Interviewer: The target is an excisionase-family DNA binding domain-containing protein from Acidaminococcaceae, possibly just one domain: MNEEKNTKDSTINSEDLIYVEDVIKMFGGKITKNIIYAWIREKKLPAMKVGRRFVFSRKRVQAFMAKRLGLAS

The starting binder is this nanobody: QVQLQESGGGLVQAGGSLRLSCAASGNTSNIASMGWYRQAPGKERELVASILLNRYIKYADSVKGRFTISRDNAKNTVYLQMNSLKPEDTAVYYCAAGAWTGEAGNWHDASAMNYWGQGTQVTVSS

Structure prediction before any mutation:
């Protein structure tokens, strides 16, 4: 699978791209992977797949969190 | 809506080089991936190269080592440097962009792309 192969990955933009583990940390460790997978299935949390892993936008996860807490008005 | 504008296509001799550019405009904040696809007459559209942010890159096997994709996120622009061009590279080259969505698809698949440019002709003569 070439999508991860031999690219000269740059960490310059890694701040914008996060993984399931980072999403859990953003929720204070209070949610599980299965909850995140359910949000993806329900089309509530935007994600993309890289190989078998999900990736997310930090900004988009932050907006999702704000919406769930009722802070977006 | 996002609009994609390709430039840099044209006619070149085999062994030559071209650089394609694609600028995204409009509501670009939701763009995650950008890439290049090509379609030769009588053939299906195929991936050439795609880039997710500036982190993950996928090339078609037929272009590896010859083509280089890069992205300037500040300008919402993706580039394709095409070296050592061959007649079989002749095609219409389309820029595409995939937005963050609630549906998780393979990031480099054409089906995951939400926006498409009009295409630019690349012709490589022998």
């Amino acid at each position: 699978m070439n999508e991860e192969k031999n690219t000269k990955d740059s960490t310059i933009n890694s701040e914008d791209l996060i993984y399931v583990e980072d999403v859990i940390k953003m929720f204070g460790g209070k949610i599980t992977k299965n909850i995140i997978y359910a949000w993806i299935r329900e089309k509530k949390l935007p994600a993309m797949k890289v190989g078998r892993r999900f990736v997310f936008s930090r900004k988009r996860v932050q907006a999702f969190m704000a919406k769930r807490l009722g802070l977006a008005s | 809506q996002v609009q994609l504008q390709e430039s840099g296509g044209g006619l070149v001799q085999a062994g030559g080089s071209l650089r394609l550019s694609c600028a995204a405009s409009g509501n670009t904040s939701n763009i995650a991936s950008m890439g290049w696809y090509r379609q030769a007459p009588g053939k299906e559209r195929e991936l050439v190269a795609s880039i997710l942010l500036n982190r993950y890159i996928k090339y078609a096997d037929s272009v590896k080592g010859r083509f280089t994709i890069s992205r300037d996120n500040a300008k919402n622009t993706v580039y394709l440097q095409m070296n050592s061009l061959k007649p079989e590279d002749t095609a219409v080259y389309y820029c595409a962009a995939g937005a963050w969505t609630g549906e998780a698809g393979n990031w480099h698949d054409a089906s995951a792309m939400n926006y498409w440019g009009q295409g630019t002709q690349v012709t490589v003569s022998s």

Where do they meet?

Designer: Around the target's strand residues M48, K49 and V50. The binder's CDR2 loop covers target L17, CDR3 hydrogen-bonds to the backbone of target A47 and K49, and CDR1 reaches target R60. Every structure and binding outcome here comes from computation, not measurement. Numbering is sequential along each chain, with no antibody scheme.

Interviewer: In the first round, is Y56S+G105S predicted to bind worse than the starting design?

Designer: Yes, worse. Binder Y56 originally rests against target L17 and V50 and hydrogen-bonds to target Y19, while binder G105 pairs with the backbone of target K49. The variant has no reliable pose. Serine is probably too short to replace the tyrosine, though either edit could contribute.

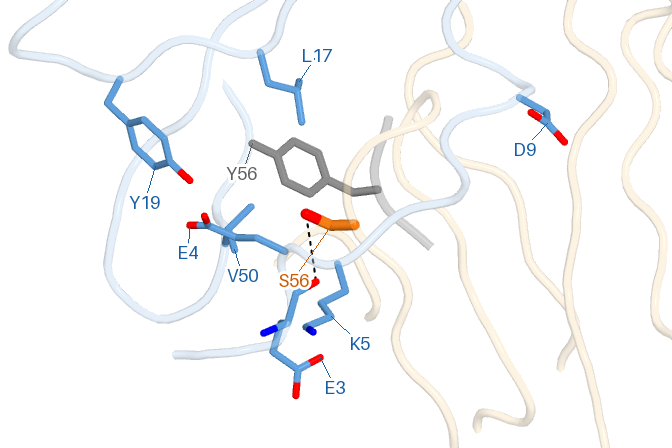
Y56S near target L17, Y19 and V50, with the old side chain gray, the new one orange and target residues blue. Throughout, dashed lines are the polar contacts of just the one model drawn; the description keeps to bonds found in a majority of the models.

Interviewer: Is L52W+N54T+Y59Q likely to hurt the interaction?

Designer: Yes, it is predicted to hurt badly. Of these CDR2 residues, only L52 has a steady contact, with target L17. Tryptophan may be too bulky there, but with an uncertain pose and two accompanying edits, that is only an inference.

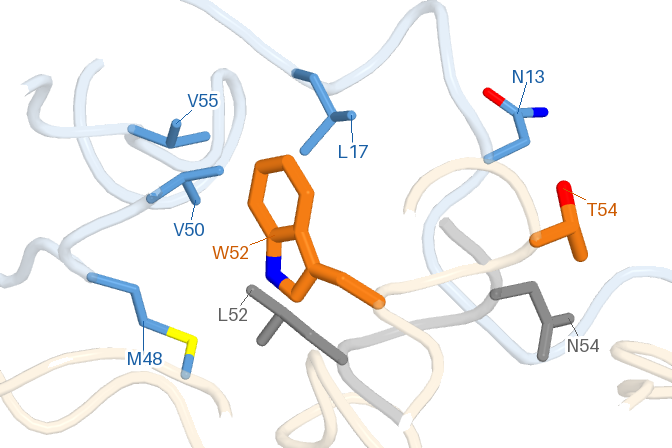
L52W and N54T, with target L17, M48, V50 and V55.

Interviewer: Might L53P+Y56P+G102S be expected to bind more poorly?

Designer: Yes, far poorer binding is expected. Binder L53 and Y56 both lean on target L17 beforehand, and binder G102 grazes target I40. The new contacts are unresolved, but two prolines could distort CDR2 while removing much of its hydrophobic surface.

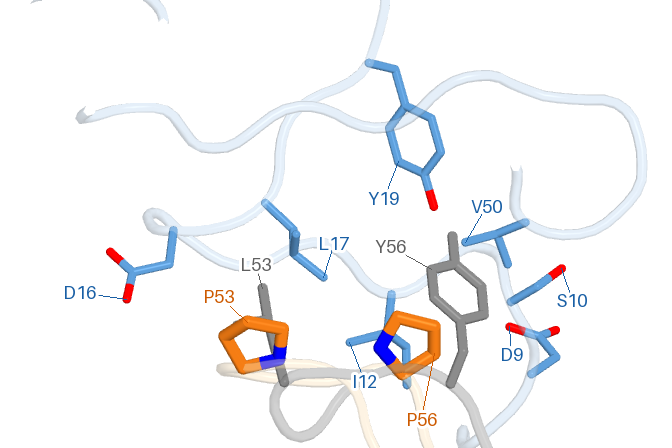
Y56P and L53P, with target L17, Y19 and V50.

Interviewer: Does R55L+G102P reduce the predicted affinity?

Designer: Yes, it reduces it. Binder R55 starts against target L17, a contact leucine could in principle keep, while proline would restrict CDR3 near target I40. The variant cannot be placed confidently, so the cause stays open.

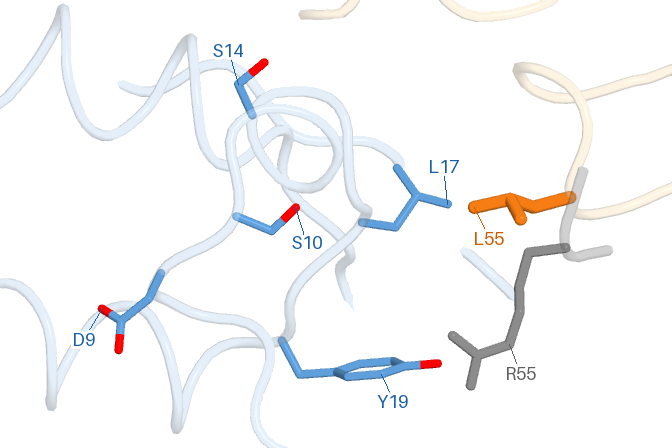
R55L, with target S14, L17 and Y19.

Interviewer: What's the computed binding outcome of R55W+G105D?

Designer: A reduction. Tryptophan puts a large ring where binder R55 meets target L17, and aspartate adds charge where binder G105 bonds to the backbone of target K49. Either might disrupt the fit, but no dependable pose shows how.

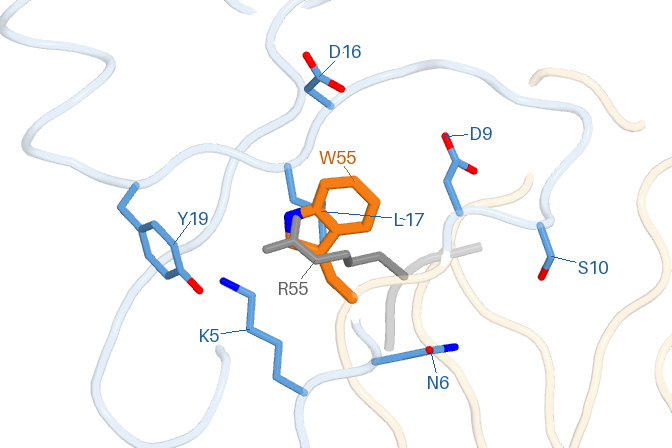
R55W, with target D16, L17 and Y19.

Interviewer: Is the nanobody a worse binder after R55Y+G105T?

Designer: No, it is predicted to bind about the same, so the starting design stays. Binder Y55 keeps the contact with target L17 and adds target S14, while binder T105 loses the backbone bond and only brushes target K49. A gain and a loss may cancel.

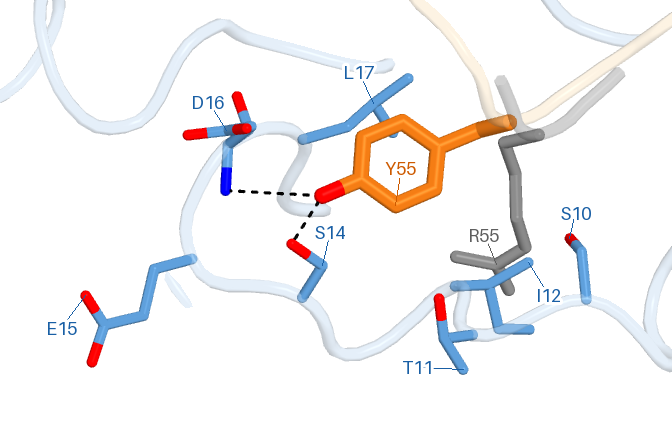
R55Y, with target S14 and L17.

Interviewer: Is Y56D+Y59R+T101N likely to weaken the interaction?

Designer: Yes, weaker binding is predicted, with no clear pose. Beforehand, binder T101 bonds to the backbone of target A47, and binder Y59 has no steady partner. One suspect is Y56D, which replaces a ring with a charge beside the target's hydrophobic L17 and V50.

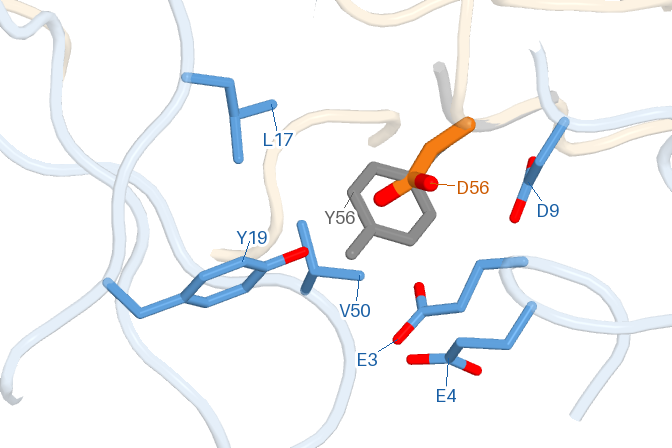
Y56D laid onto the earlier design's pose, with target L17, Y19 and V50.

Interviewer: Would you expect R55I+A99F to bind more poorly?

Designer: Yes, much poorer binding is expected. Binder R55 lies against target L17, and binder A99 just reaches target M48. Branched isoleucine or bulky phenylalanine might fit badly, but the variant's placement is too uncertain to tell.

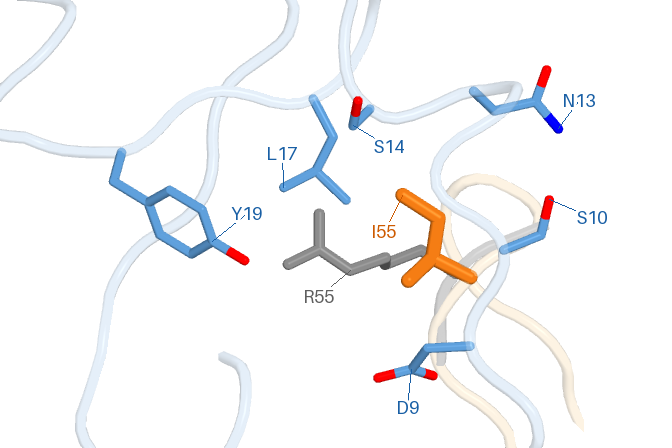
R55I laid onto the earlier design's pose, with target S14, L17 and Y19.

Interviewer: Does N30E+A104Y lower the modelled affinity?

Designer: Yes, it lowers it. Binder N30 hydrogen-bonds to target R60, and binder A104 sits lightly among target I40, A47, K49 and F54. Glutamate could pair with the arginine, but no trustworthy pose supports that, and tyrosine may overfill the alanine's space.

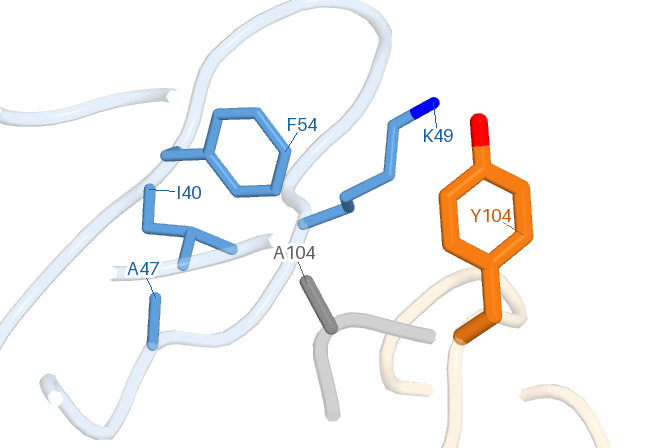
A104Y, with target I40, A47, K49 and F54.

Interviewer: What's the predicted outcome of Y56N+N106K?

Designer: Reduced binding, and the new contacts are unclear. Asparagine probably cannot cover target L17 and V50 as binder Y56 does. Binder N106 skims target E3 and K49, so a lysine there could meet either attraction or repulsion.

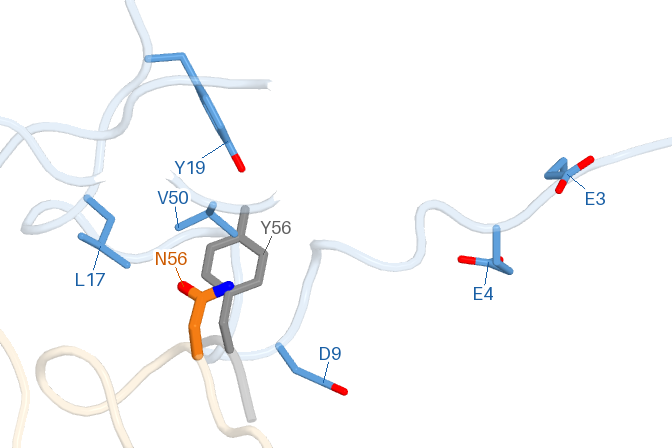
Y56N, with target L17, Y19 and V50.

Interviewer: Does Y59F+T101V make a worse binder than the best design so far?

Designer: Yes, it is predicted to bind worse. Each edit removes a hydroxyl, yet binder Y59 has no stable contact, and binder T101 holds target A47 through its backbone. These contacts don't explain the loss, and the variant's pose is unreliable.

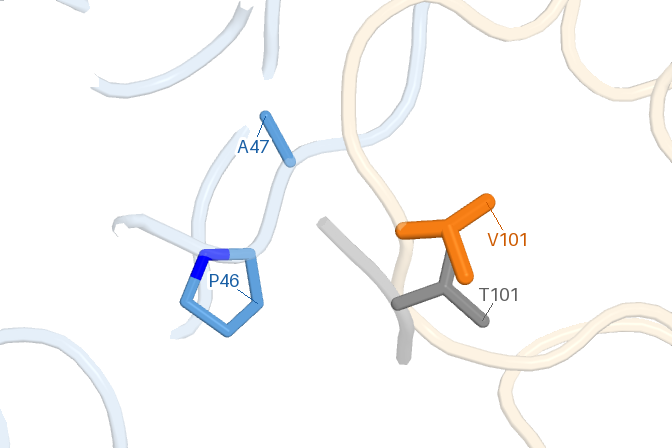
T101V, with target P46 and A47.

Interviewer: Is N106E+W107F likely to hurt the interaction?

Designer: No, it is predicted to help, and both edits carry forward. Binder N106 makes only glancing contacts, whereas E106 lies against target V50 and hydrogen-bonds to the backbone of target G51. Binder F107 keeps the backbone bond to target K49 and the contact with target V50, but gives up tryptophan's packing on target M48 and K49. Binder W100 also loses target V55. The smaller ring may let its neighbor settle along the strand, though neither edit is tested alone.

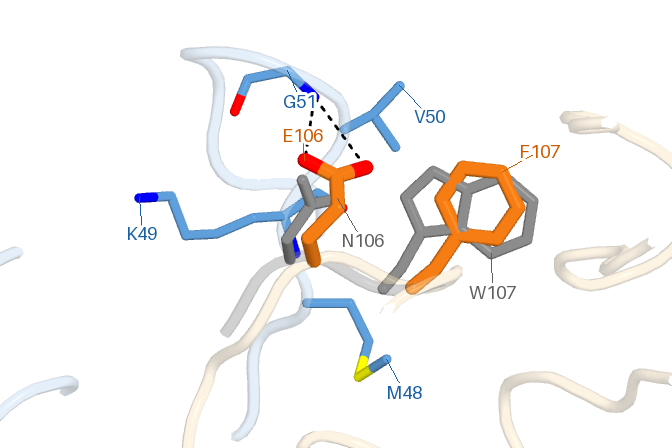
W107F and N106E, with the old binder laid onto the new pose beside target M48, K49, V50 and G51.

Interviewer: Might adding L52F+L53G be expected to weaken binding?

Designer: No, better binding is expected, and this becomes the best design so far. Binder L52 meets only target L17, while F52 spans target L17, M48, V50 and V55, a hydrophobic patch well suited to a flat, nonpolar ring. Binder G53 gives up leucine's packing on target E15 and L17, the pose shifts, and binder R55 stops packing against target L17. Glycine may make room for that shift, so the credit belongs to the pair.

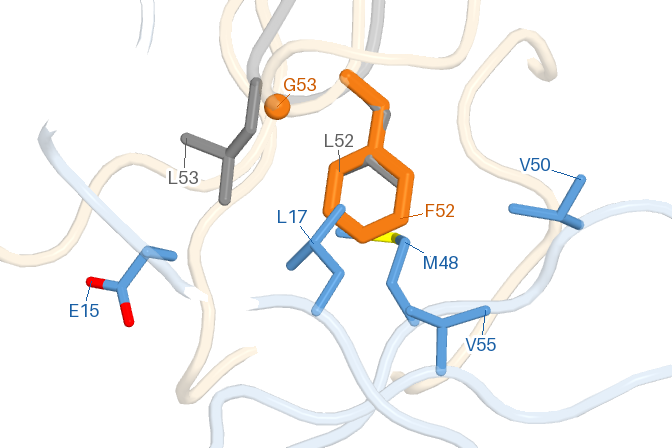
L52F and L53G, with target E15, L17, M48, V50 and V55.

Interviewer: Does I51V+G98A+A99M reduce the predicted affinity?

Designer: No, it raises it, and all three edits are kept. Binder position 51 has no steady target contact before or after. Binder A98 now grazes target M48, and binder M99 touches it as lightly as the alanine it replaces. The contacts explain little, though better support for the loops is a possibility.

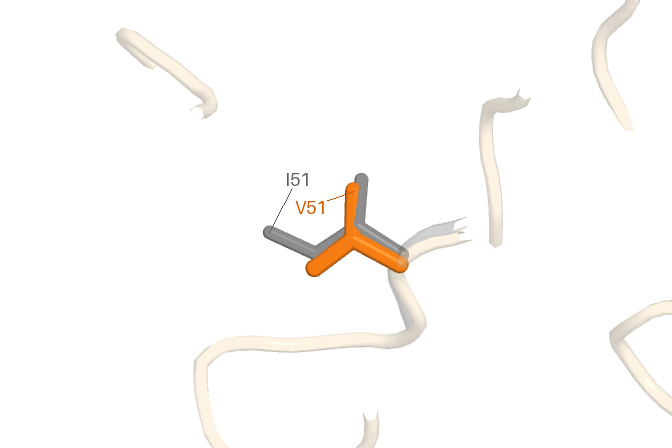
I51V, with no target residue close enough to be drawn.

Interviewer: What's the computed binding outcome of R55S+G102D+F107Y?

Designer: A large reduction. In the best design so far, binder R55 hydrogen-bonds to the backbone of target L17, and serine trades that for contact with target K5. Binder Y107 keeps phenylalanine's contacts, and position 102 has no steady partner either way. The lost bond may matter, as may replacing a flexible glycine in CDR3.

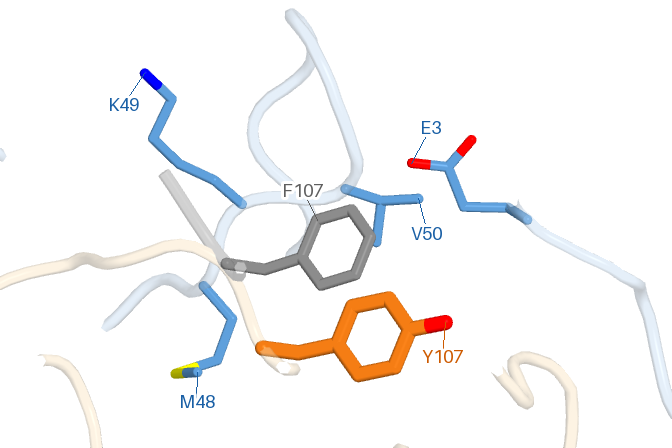
F107Y, with target M48, K49 and V50.

Interviewer: Is the nanobody a worse binder after A32L+F52W+R55K?

Designer: Yes, it is predicted to be far worse, with no settled pose. Binder A32 already sits against target M48, and binder F52 covers the hydrophobic patch, so enlarging both may crowd the interface. Lysine may also miss arginine's bond to the backbone of target L17.

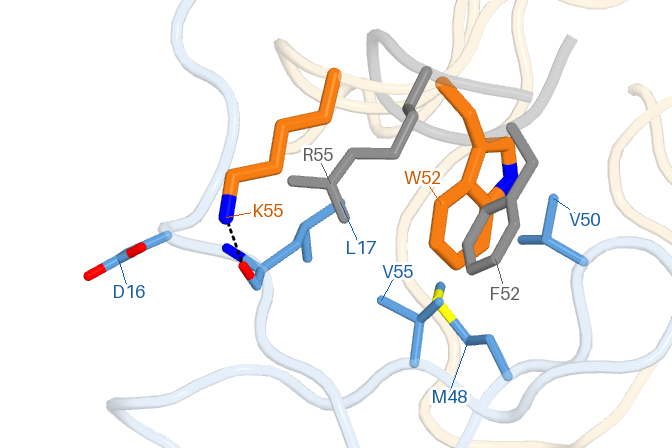
F52W and R55K, with target L17, M48, V50 and V55.

Interviewer: Is S29T+T101D+G105R likely to harm the interaction?

Designer: No, predicted binding stays about the same, and the edits aren't kept. Binder T29 still bonds to target R60, and binder R105 to target K49. Both use their backbones, which may explain the tolerance. Binder position 101 by now has no steady contact with either side chain.

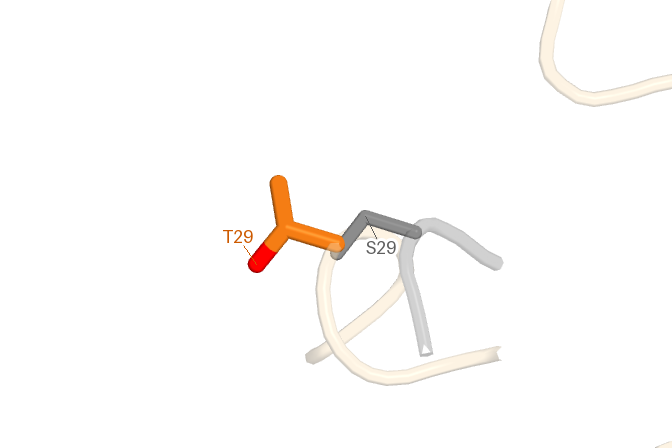
S29T, with no target residue near enough to be drawn.

Interviewer: Might F52S+Y56F+F107Y bind more poorly?

Designer: Yes, far poorer binding is expected. Binder S52 retains only target M48 from the hydrophobic patch. Binder F56 keeps its packing but lacks the hydroxyl that bonds to target Y19. Binder Y107 gains target M48 as binder A32 loses it, and binder N54 adds a backbone bond with target E15. The losses at 52 and 56 plausibly outweigh those gains.

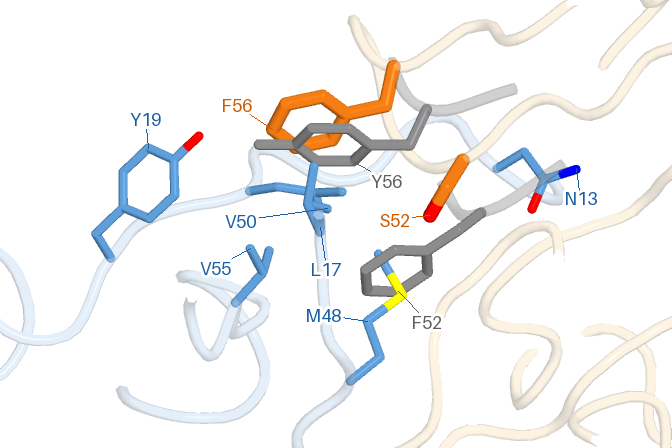
Y56F and F52S, with target L17, Y19, M48, V50 and V55.

Interviewer: Does W100F+G105S reduce the modelled affinity?

Designer: Yes, sharply. Binder W100 reaches target L17, P46, A47, M48, F56, S57 and R60. With phenylalanine the pose moves, and the ring meets only target E15, M48, S57 and R60. Binder S105 keeps the backbone bond to target K49, so the smaller ring is the likelier cause.

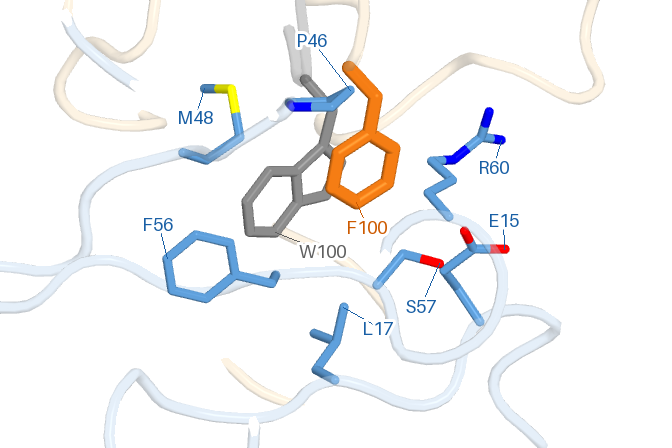
W100F, with target E15, L17, P46, M48, F56, S57 and R60.

Interviewer: Which design comes out best overall?

Designer: The one carrying I51V+L52F+L53G+G98A+A99M+N106E+W107F: QVQLQESGGGLVQAGGSLRLSCAASGNTSNIASMGWYRQAPGKERELVASVFGNRYIKYADSVKGRFTISRDNAKNTVYLQMNSLKPEDTAVYYCAAAMWTGEAGEFHDASAMNYWGQGTQVTVSS

It is predicted to bind far better than the start, with moderate confidence in the modelled interface.

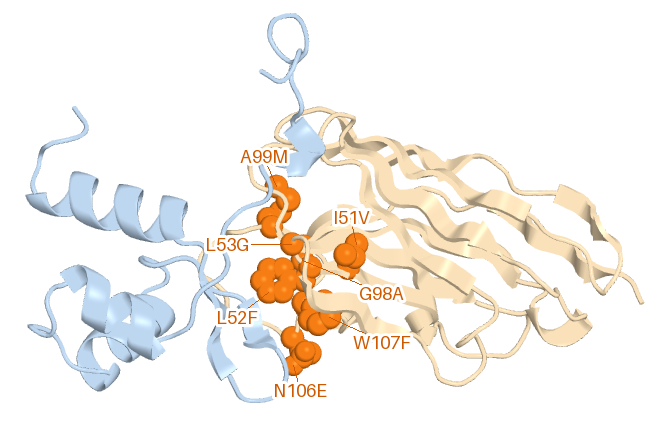
The final complex, with the target pale blue, the binder pale orange and side chains that differ from the start as orange spheres.

Interviewer: What does this target want from a binder?

Designer: The predictions favor aromatic rings sized to its hydrophobic surface. Binder F52 covers target L17, M48, V50 and V55, binder Y56 adds packing and a hydroxyl for target Y19, and binder W100 supplies a broad ring between target P46 and R60.

They also favor backbone pairing with target K49 through binder positions 105 and 107, with E106 and F107 together against target V50. Small binder residues fit nearby, A32 against target M48 and A104 against target A47 and F54. Polar links complete the site: binder N30 to target R60, binder R55 to the backbone of target L17, and a salt bridge from binder E103 to target K43.

Because the edits come in groups, blame for any one is tentative. Still, the predictions disfavor binders with tryptophan or serine at 52, a replacement for Y56, a smaller ring at 100, or prolines in the contact loops.